Designing an antibody against ribosomal protein uL29

A methionine at the very start of the target chain is this site's most distinctive residue, offering a flexible, oily side chain beside an exposed stretch of backbone. The target is bacterial large ribosomal subunit protein uL29, and the binder is an antibody Fv. All structures and binding effects here are model predictions, and experiments might show otherwise.

Target sequence: MTVFLELMKKSATDLRAEYHALAREEMNLRFQHAAKQLKNTSSLRHVKRKKARVKTALCVILDKKG

Starting antibody: VH: QVQLVQSGAEVKKPGASVKVSCKASGYTFKYYVLHWVRQAPGQGLEWMGETQLAIGETTYNEKFKGKATMTRDTSTSTAYMELSSLRSEDTAVYYCTITDLLREAEEYWGQGTLVTVSS VL: DIVMTQTPLSLSVTPGQPASISCRSSQSLVDSDGNTLLEWYLQKPGQSPKLLIYKASNRASGVPDRFSGSGSGTDFTLKISRVEAEDVGVYYCFQLDDELLTFGQGTKLEIK

Folding the sequences together gives this model.
């Protein structure tokens, strides 16, 4: 999967910032979903999956630095 | 050399459960994303879901939520897929496959596990 | 959900002749980084699937250069410049641009 290769090029600082941004976006989408205002529920699944991938990349980068 | 070895064929009755294993060797387990793919007899390939092996997070194909449970054990470098409430439609070969996080297009497949559900 | 449509579903080719397999996606497979998230797989009889092409046009390691992929957006083609007996099997296109990853229906290649 090519998306992980690009994530692995980022610094730990950039990955933490991206994780935080995605966590905020996920929270916003959860509120929209709970209020029945979310038109495309696949947006929430997409953000969740992307957040997990960023966390995986961060974990691997920090593990290799150890 | 990276290798994926899956558990052996299973014959089950409807309503039973089965747990398929996929053991990785020859590389650091948590540097992969692991996918499960099924193939019913005479049919095409169908993606079931993926596990981020470093963090244990799983994304399911919605079709298999409630049917499949995907887990992993980093200490034994083994991924698992449990299928519950088996029906004849669950008869298939189940593949595990991994994609290297550090190398583009490095991909390895298990040999497949035939699960047969019959009364 | 991204629907992947392959044509033809079956192909019979004389050895030494070219073959072409088409794959169409219901929406663009280009990601935000400009990568085309389309792969081609071959499953030989009795074997696990094997990656042939990634990012629409890049050959995987160990894949002969008679295999080539092309296309962008929604229309993709796998070409075999000269079919050999070991090329028999089922070819699948596969998209990984959506959170639900999907295969095409497969194209069975046979020797005539």
């Amino acid at each position: 999967m090519t998306v992980f290769l690009e994530l692995m090029k980022k610094s730990a600082t950039d990955l933490r910032a991206e994780y935080h941004a995605l966590a905020r976006e996920e929270m916003n989408l959860r509120f929209q979903h709970a209020a029945k205002q979310l038109k495309n529920t696949s947006s929430l699944r997409h953000v969740k999956r992307k957040k997990a991938r960023v966390k995986t990349a961060l974990c691997v980068i920090l593990d290799k630095k150890g | 050399q990276v290798q994926l070895v899956q558990s052996g064929a299973e014959v089950k009755k409807p309503g039973a459960s089965v747990k398929v294993s996929c053991k990785a060797s020859g590389y650091t387990f948590k540097y992969y994303v692991l996918h499960w793919v099924r193939q019913a007899p005479g049919q095409g390939l169908e993606w079931m879901g993926e596990t981020q092996l470093a963090i244990g997070e799983t994304t399911y194909n919605e079709k298999f939520k409630g049917k499949a449970t995907m887990t992993r054990d980093t200490s034994t470098s083994t991924a698992y897929m449990e299928l519950s409430s088996l029906r004849s439609e669950d008869t298939a070969v189940y593949y595990c496959t991994i994609t290297d996080l550090l190398r583009e297009a490095e991909e390895y497949w298990g040999q497949g596990t035939l699960v047969t559900v019959s009364s | 959900d991204i629907v992947m449509t392959q044509t033809p579903l079956s192909l019979s080719v004389t050895p030494g002749q070219p073959a072409s397999i088409s794959c169409r996606s219901s929406q663009s497979l280009v990601d935000s980084d400009g990568n085309t998230l389309l792969e081609w797989y071959l499953q030989k009889p009795g074997q696990s699937p094997k990656l042939l092409i990634y990012k629409a046009s890049n050959r995987a390691s160990g894949v002969p250069d008679r295999f080539s992929g092309s296309g962008s957006g929604t229309d993709f083609t796998l070409k075999i410049s000269r079919v050999e007996a070991e090329d028999v099997g089922v070819y699948y296109c596969f998209q990984l641009d959506d959170e639900l990853l999907t295969f095409g229906q497969g194209t069975k290649l046979e020797i005539k």

Numbering runs sequentially along each chain, not by an antibody scheme. Initially the antibody touches the target's opening loop, M1 to F4, and helical residues including R45, R49, A52, V60 and D63. Each candidate is built from and compared with the template, the best design so far.

1. Problem: Heavy-chain L102, in CDR-H3, rests against target M8 and K64, while light-chain L37 has no steady contact. Is the candidate with L102->I and L37->M predicted to bind worse than the template? Solution: No, the predictions are comparable, and the template stays. I102 only grazes target V60 and K64, while M37 reaches target V3. Packing lost in one place may be repaid in the other.

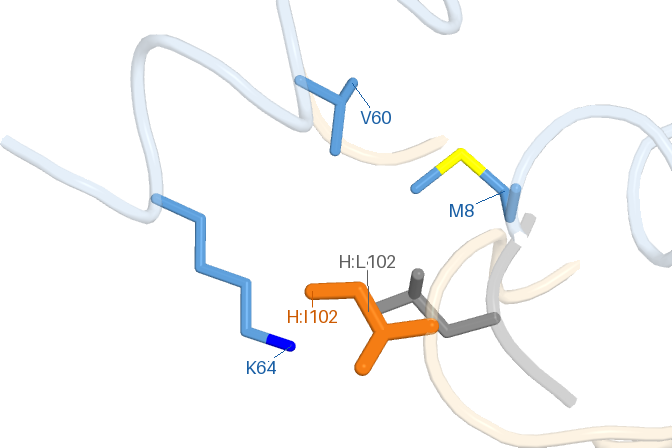
Heavy-chain L102->I near target M8, V60 and K64, with the old side chain gray, the new one orange and target residues blue. Each close-up shows one of several predicted models, with close polar atoms joined by dashes; the discussion ignores those that don't recur across predictions.

2. Problem: Heavy-chain Y31, in CDR-H1, lies against target V60 and K64 and hydrogen-bonds to D63. Heavy-chain E104 touches target T2 and L5. Up, down, or flat: predicted binding after Y31->G and E104->A? Solution: Flat, so neither is kept. The small replacements scarcely reach the target, and heavy-chain K30 loses its salt bridge to target D63. New contacts from heavy-chain W47 and W109 to target M1 may compensate.

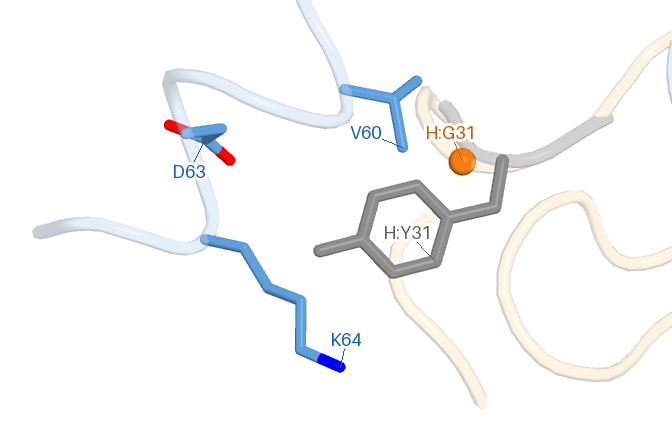
Heavy-chain Y31->G near target V60, D63 and K64.

3. Problem: Heavy-chain Y31 sits by target V60, D63 and K64, and heavy-chain I55, in CDR-H2, leans on target A52 and K55. Answer with up, down, or flat: how do Y31->R and I55->L affect predicted binding? Solution: Down, and both are dropped. No reliable pose emerges. Arginine might be repelled by target K64, or leucine's different branching might fit poorly, but the effects cannot be separated.

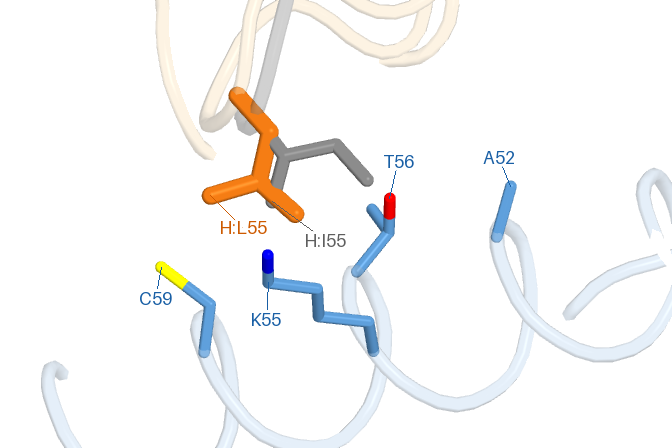
Heavy-chain I55->L near target A52, K55, T56 and C59.

4. Problem: Heavy-chain E50 forms a salt bridge with target R49, which light-chain L100 just brushes. Do E50->R and L100->I leave predicted affinity intact? Solution: No, predicted affinity drops, and the template stands. The complex cannot be modelled with confidence. Placing a positive charge beside target R49 and R53 is the likelier cause, though it is not tested alone.

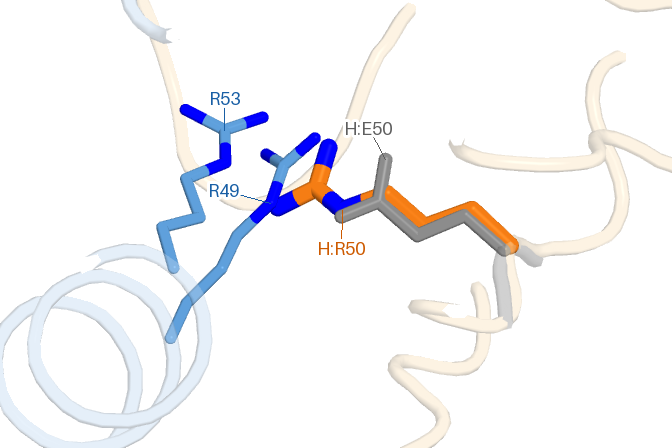
Heavy-chain E50->R, overlaid on the template's pose, near target R49 and R53.

5. Problem: Heavy-chain T99, at the base of CDR-H3, touches target M1. Is the T99->F candidate predicted to bind worse than the template? Solution: Yes, worse, so threonine stays. The pose becomes uncertain. A phenyl ring could suit methionine chemically, but here it probably takes up the room that target M1 needs.

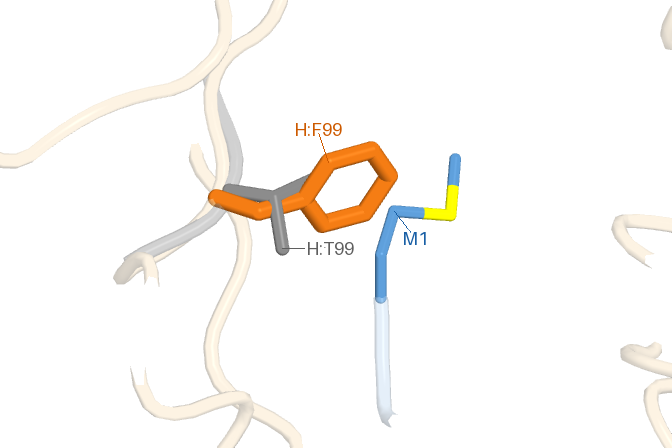
Heavy-chain T99->F, overlaid on the template's pose, near target M1.

6. Problem: Heavy-chain E57, in CDR-H2, rests on target A52. Up, down, or flat: predicted binding after E57->F? Solution: Up, by a large margin, and this candidate becomes the template. F57 covers target R49 as well as A52. An aromatic face probably suits alanine's methyl group and arginine's long side chain better than a carboxylate does. The predicted gain comes even though heavy-chain E50 loses its salt bridge to target R49.

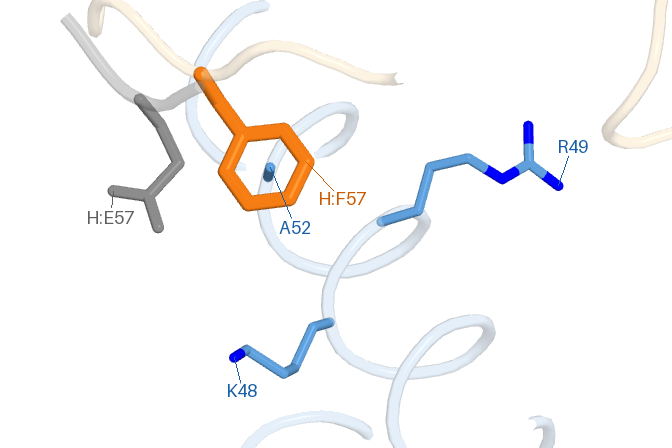
Heavy-chain E57->F near target K48, R49 and A52.

7. Problem: Heavy-chain F57 now spans target R49 and A52. Answer with up, down, or flat: how does F57->N affect predicted binding? Solution: Down, steeply, so phenylalanine stays. N57 still touches target A52 but no longer R49. A short polar amide seems unable to replace the ring's broad surface.

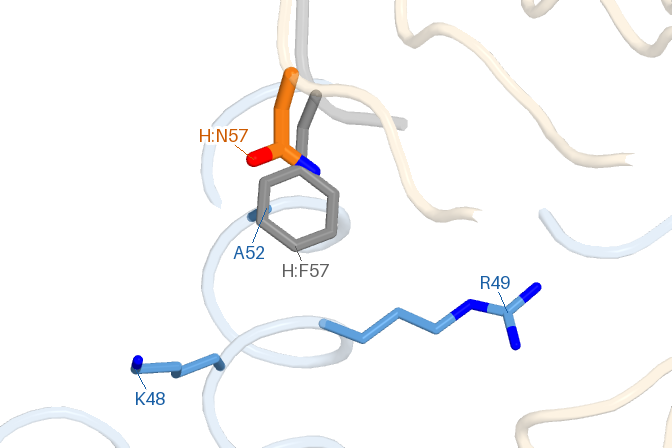
Heavy-chain F57->N near target K48, R49 and A52.

8. Problem: Light-chain F94, in CDR-L3, sits against target M1. Does F94->Y leave predicted affinity intact? Solution: No, predicted affinity drops, and the mutation is discarded. Y94 makes no lasting target contact, and heavy-chain W47 also loses target M1. The added hydroxyl may be too polar or too bulky for the space around the methionine.

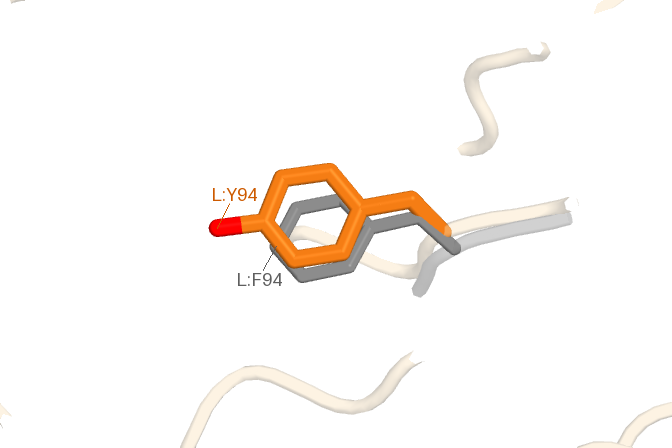
Light-chain F94->Y, with the template overlaid on the candidate's pose and no target residue near enough to draw.

9. Problem: Light-chain E39, at the end of CDR-L1, touches target M1 and hydrogen-bonds to the backbone of M1 and T2, as well as to the T2 side chain. Is the E39->T candidate predicted to bind worse than the template? Solution: Yes, worse, so glutamate stays. T39 has no steady hold on the target. Threonine is probably too short to make these bonds, and it lacks a negative charge to match the target's free amino terminus.

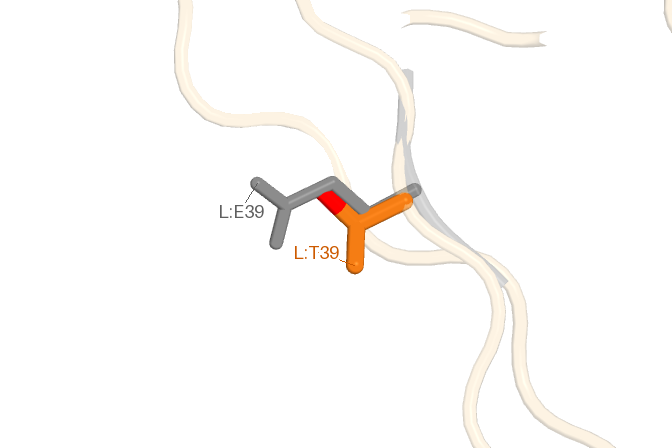
Light-chain E39->T, with the template overlaid on the candidate's pose and no target residue near enough to draw.

10. Problem: Heavy-chain E107, in CDR-H3, hydrogen-bonds to the backbone of target M1. Up, down, or flat: predicted binding after E107->R? Solution: Down, and the template is unchanged. The pose shifts, R107 only skims target M1, and heavy-chain H35 and W47 lose contact with that methionine. An amino terminus is usually positive, so it plausibly favors glutamate and repels arginine.

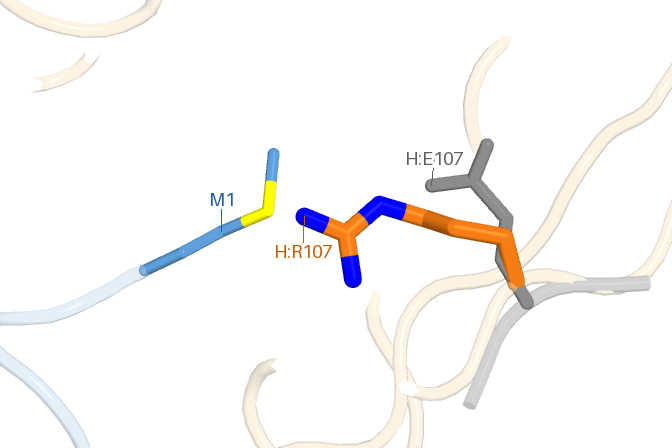
Heavy-chain E107->R near target M1, with the template overlaid on the candidate's pose.

11. Problem: Heavy-chain E107 holds the backbone of target M1, and light-chain L96 lies against target T2 and V3. Answer with up, down, or flat: how do E107->Y and L96->I affect predicted binding? Solution: Down, so neither is carried forward. Y107 has no consistent contact, while I96 touches target M1 instead. Losing the carboxylate would explain both this result and candidate 10, although the isoleucine may contribute.

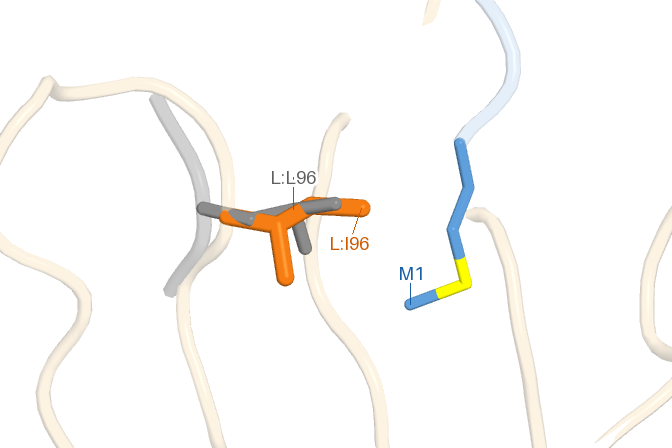
Light-chain L96->I near target M1, with the template overlaid on the candidate's pose.

12. Problem: Heavy-chain F57 covers target R49 and A52. Does F57->P leave predicted affinity intact? Solution: No, predicted affinity drops sharply, and the template stays. P57 hardly reaches target A52, and nearby heavy-chain I55 moves off A52 toward target T56 and C59. Proline is nonpolar, but it likely lacks the ring's reach and may also bend the loop.

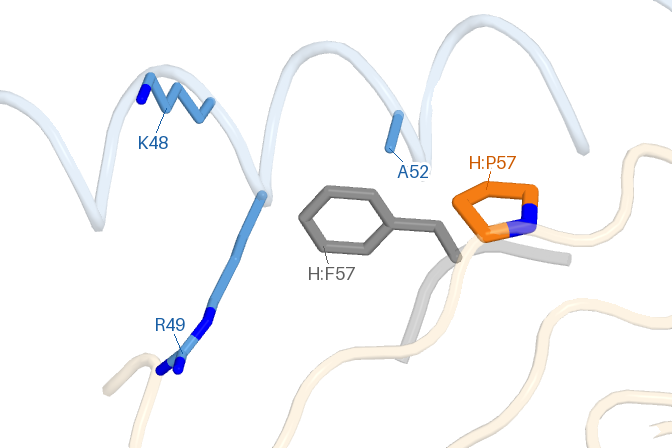
Heavy-chain F57->P near target K48, R49 and A52.

13. Problem: Heavy-chain F57 lies over target R49 and A52, while light-chain E39 hydrogen-bonds to target M1 and T2. Is the candidate with F57->N and E39->Q predicted to bind worse than the template? Solution: Yes, far worse, and both are discarded. No trustworthy pose is found. F57->N alone brings a large predicted loss in candidate 7, so this says little about E39->Q.

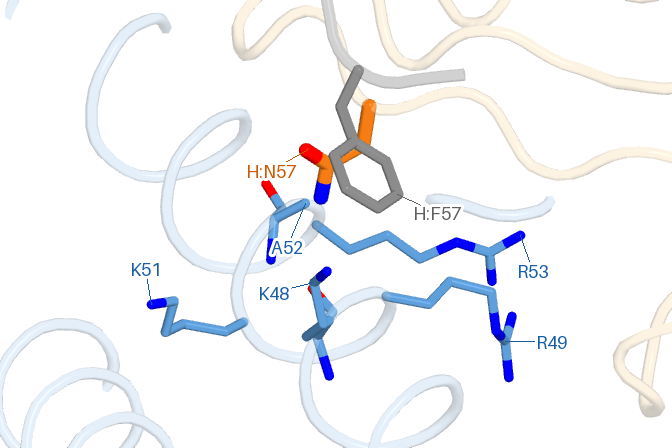
Heavy-chain F57->N, overlaid on the template's pose, near target K48, R49, K51, A52 and R53.

14. Problem: Light-chain F94 borders target M1. Up, down, or flat: predicted binding after F94->N? Solution: Down, so phenylalanine remains. N94 makes only glancing contact with target M1, and light-chain E39 loses its bond to that residue's backbone. Together with the tyrosine result, this suggests that the methionine prefers a wholly nonpolar neighbor of about phenylalanine's size.

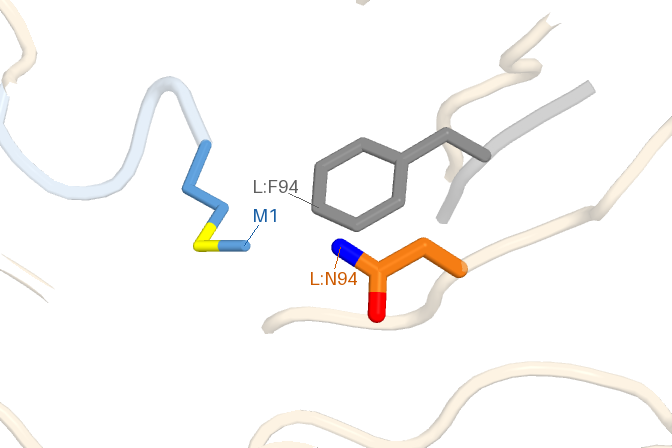
Light-chain F94->N near target M1.

15. Problem: In CDR-L3, light-chain E99 touches target H46 and R49 and hydrogen-bonds to H46, while light-chain L100 has no steady contact. Answer with up, down, or flat: how do E99->D and L100->Q affect predicted binding? Solution: Up, and both enter the template. D99 keeps the old contacts and adds packing and a salt bridge with target R45, which Q100 just brushes. Heavy-chain E50 switches its salt bridge from target R53 to R49. The shorter acid may place its charge better in this basic patch, but neither mutation is tested alone.

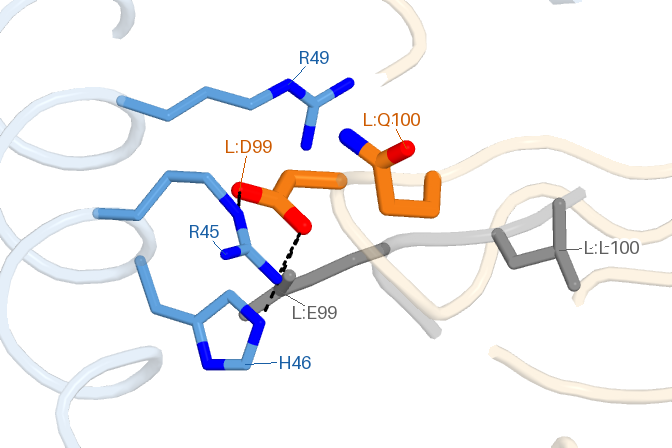
Light-chain E99->D and L100->Q near target R45, H46 and R49.

16. Problem: Heavy-chain T59, in CDR-H2, rests against target R49. Does T59->P leave predicted affinity intact? Solution: Yes, predicted affinity is about the same, and the template keeps threonine. P59 also touches target R49, while heavy-chain E50 pairs with target R53 again. A compact side chain seems sufficient here, with no need for the hydroxyl.

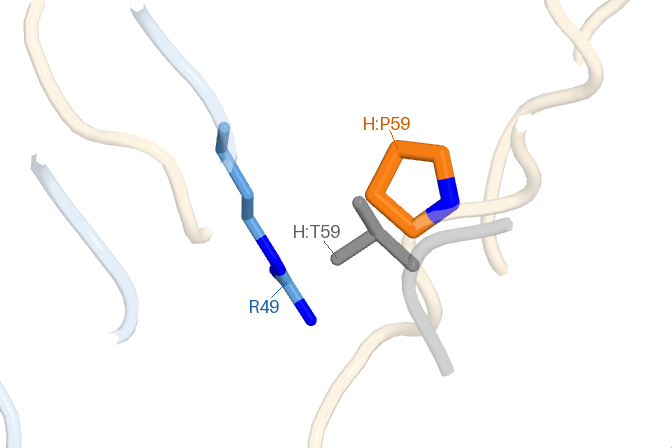
Heavy-chain T59->P near target R49.

17. Problem: Heavy-chain Y31 touches target V60, D63 and K64 and hydrogen-bonds to D63. Heavy-chain A105, in CDR-H3, makes no steady contact. Is the candidate with Y31->F and A105->T predicted to bind worse than the template? Solution: Yes, far worse, so neither is kept. F31 retains target V60 and D63 but loses K64 and the hydrogen bond, while T105 grazes target T2 and L5. Candidate 2 tolerates losing that bond on an earlier template, so crowding by the branched threonine may matter too. The causes remain entangled.

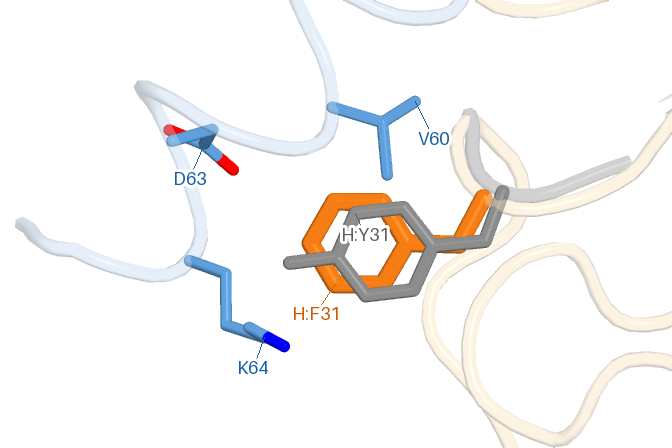
Heavy-chain Y31->F near target V60, D63 and K64.

18. Problem: Heavy-chain A105 has no lasting contact with the target. Up, down, or flat: predicted binding after A105->G? Solution: Up, and this candidate becomes the template. G105 makes no steady contact either, so contacts do not explain the predicted gain. Glycine may give CDR-H3 more room or flexibility beside the target's opening loop.

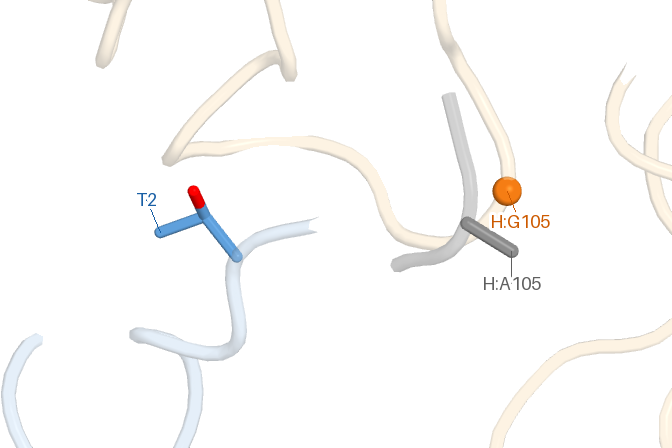
Heavy-chain A105->G near target T2.

Candidate 18 is the best design overall, predicted to bind far better than the start, with a confidently modelled interface. It carries heavy-chain E57->F and A105->G, and light-chain E99->D and L100->Q.

Final antibody: VH: QVQLVQSGAEVKKPGASVKVSCKASGYTFKYYVLHWVRQAPGQGLEWMGETQLAIGFTTYNEKFKGKATMTRDTSTSTAYMELSSLRSEDTAVYYCTITDLLREGEEYWGQGTLVTVSS VL: DIVMTQTPLSLSVTPGQPASISCRSSQSLVDSDGNTLLEWYLQKPGQSPKLLIYKASNRASGVPDRFSGSGSGTDFTLKISRVEAEDVGVYYCFQLDDDQLTFGQGTKLEIK

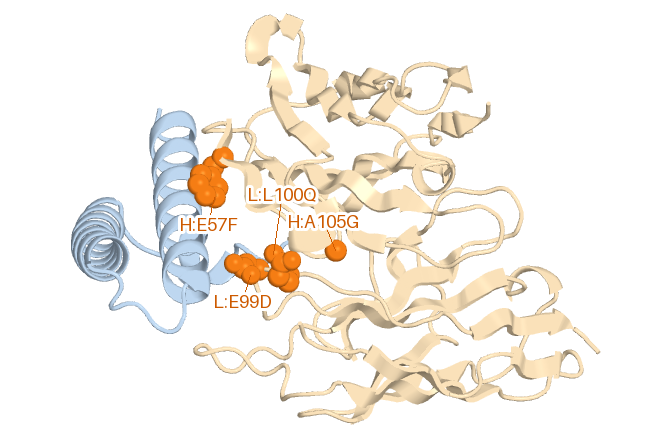
The whole final complex, with the target pale blue, the antibody pale orange and side chains that differ from the start as orange spheres.

The predictions favor a snug pocket for target M1 between the antibody's chains. Light-chain F94 and L96 and framework residues such as heavy-chain W109 surround it, while heavy-chain H35, T99 and E107 and light-chain E39 and Y41 hydrogen-bond to its backbone. The preferred choices are acids at heavy-chain 107 and light-chain 39, phenylalanine at light-chain 94, and a small residue at heavy-chain 99. Nearby, glycine is favored at heavy-chain 105.

Along the target helix, the strongest predicted preference is for an aromatic ring at heavy-chain 57, covering target K48, R49 and A52. Acids accompany it, with light-chain D99 (introduced alongside Q100) at target R45 and H46, and heavy-chain E50 at target R49. Heavy-chain Y31 adds contact at target V60, D63 and K64, though its own contribution is unresolved.

The predictions argue against extra bulk or polar substitutes around the methionine's side chain, against removing the acids that hold its backbone, and against short side chains at heavy-chain 57. Less certainly, they also disfavor positive charge facing the target's arginines.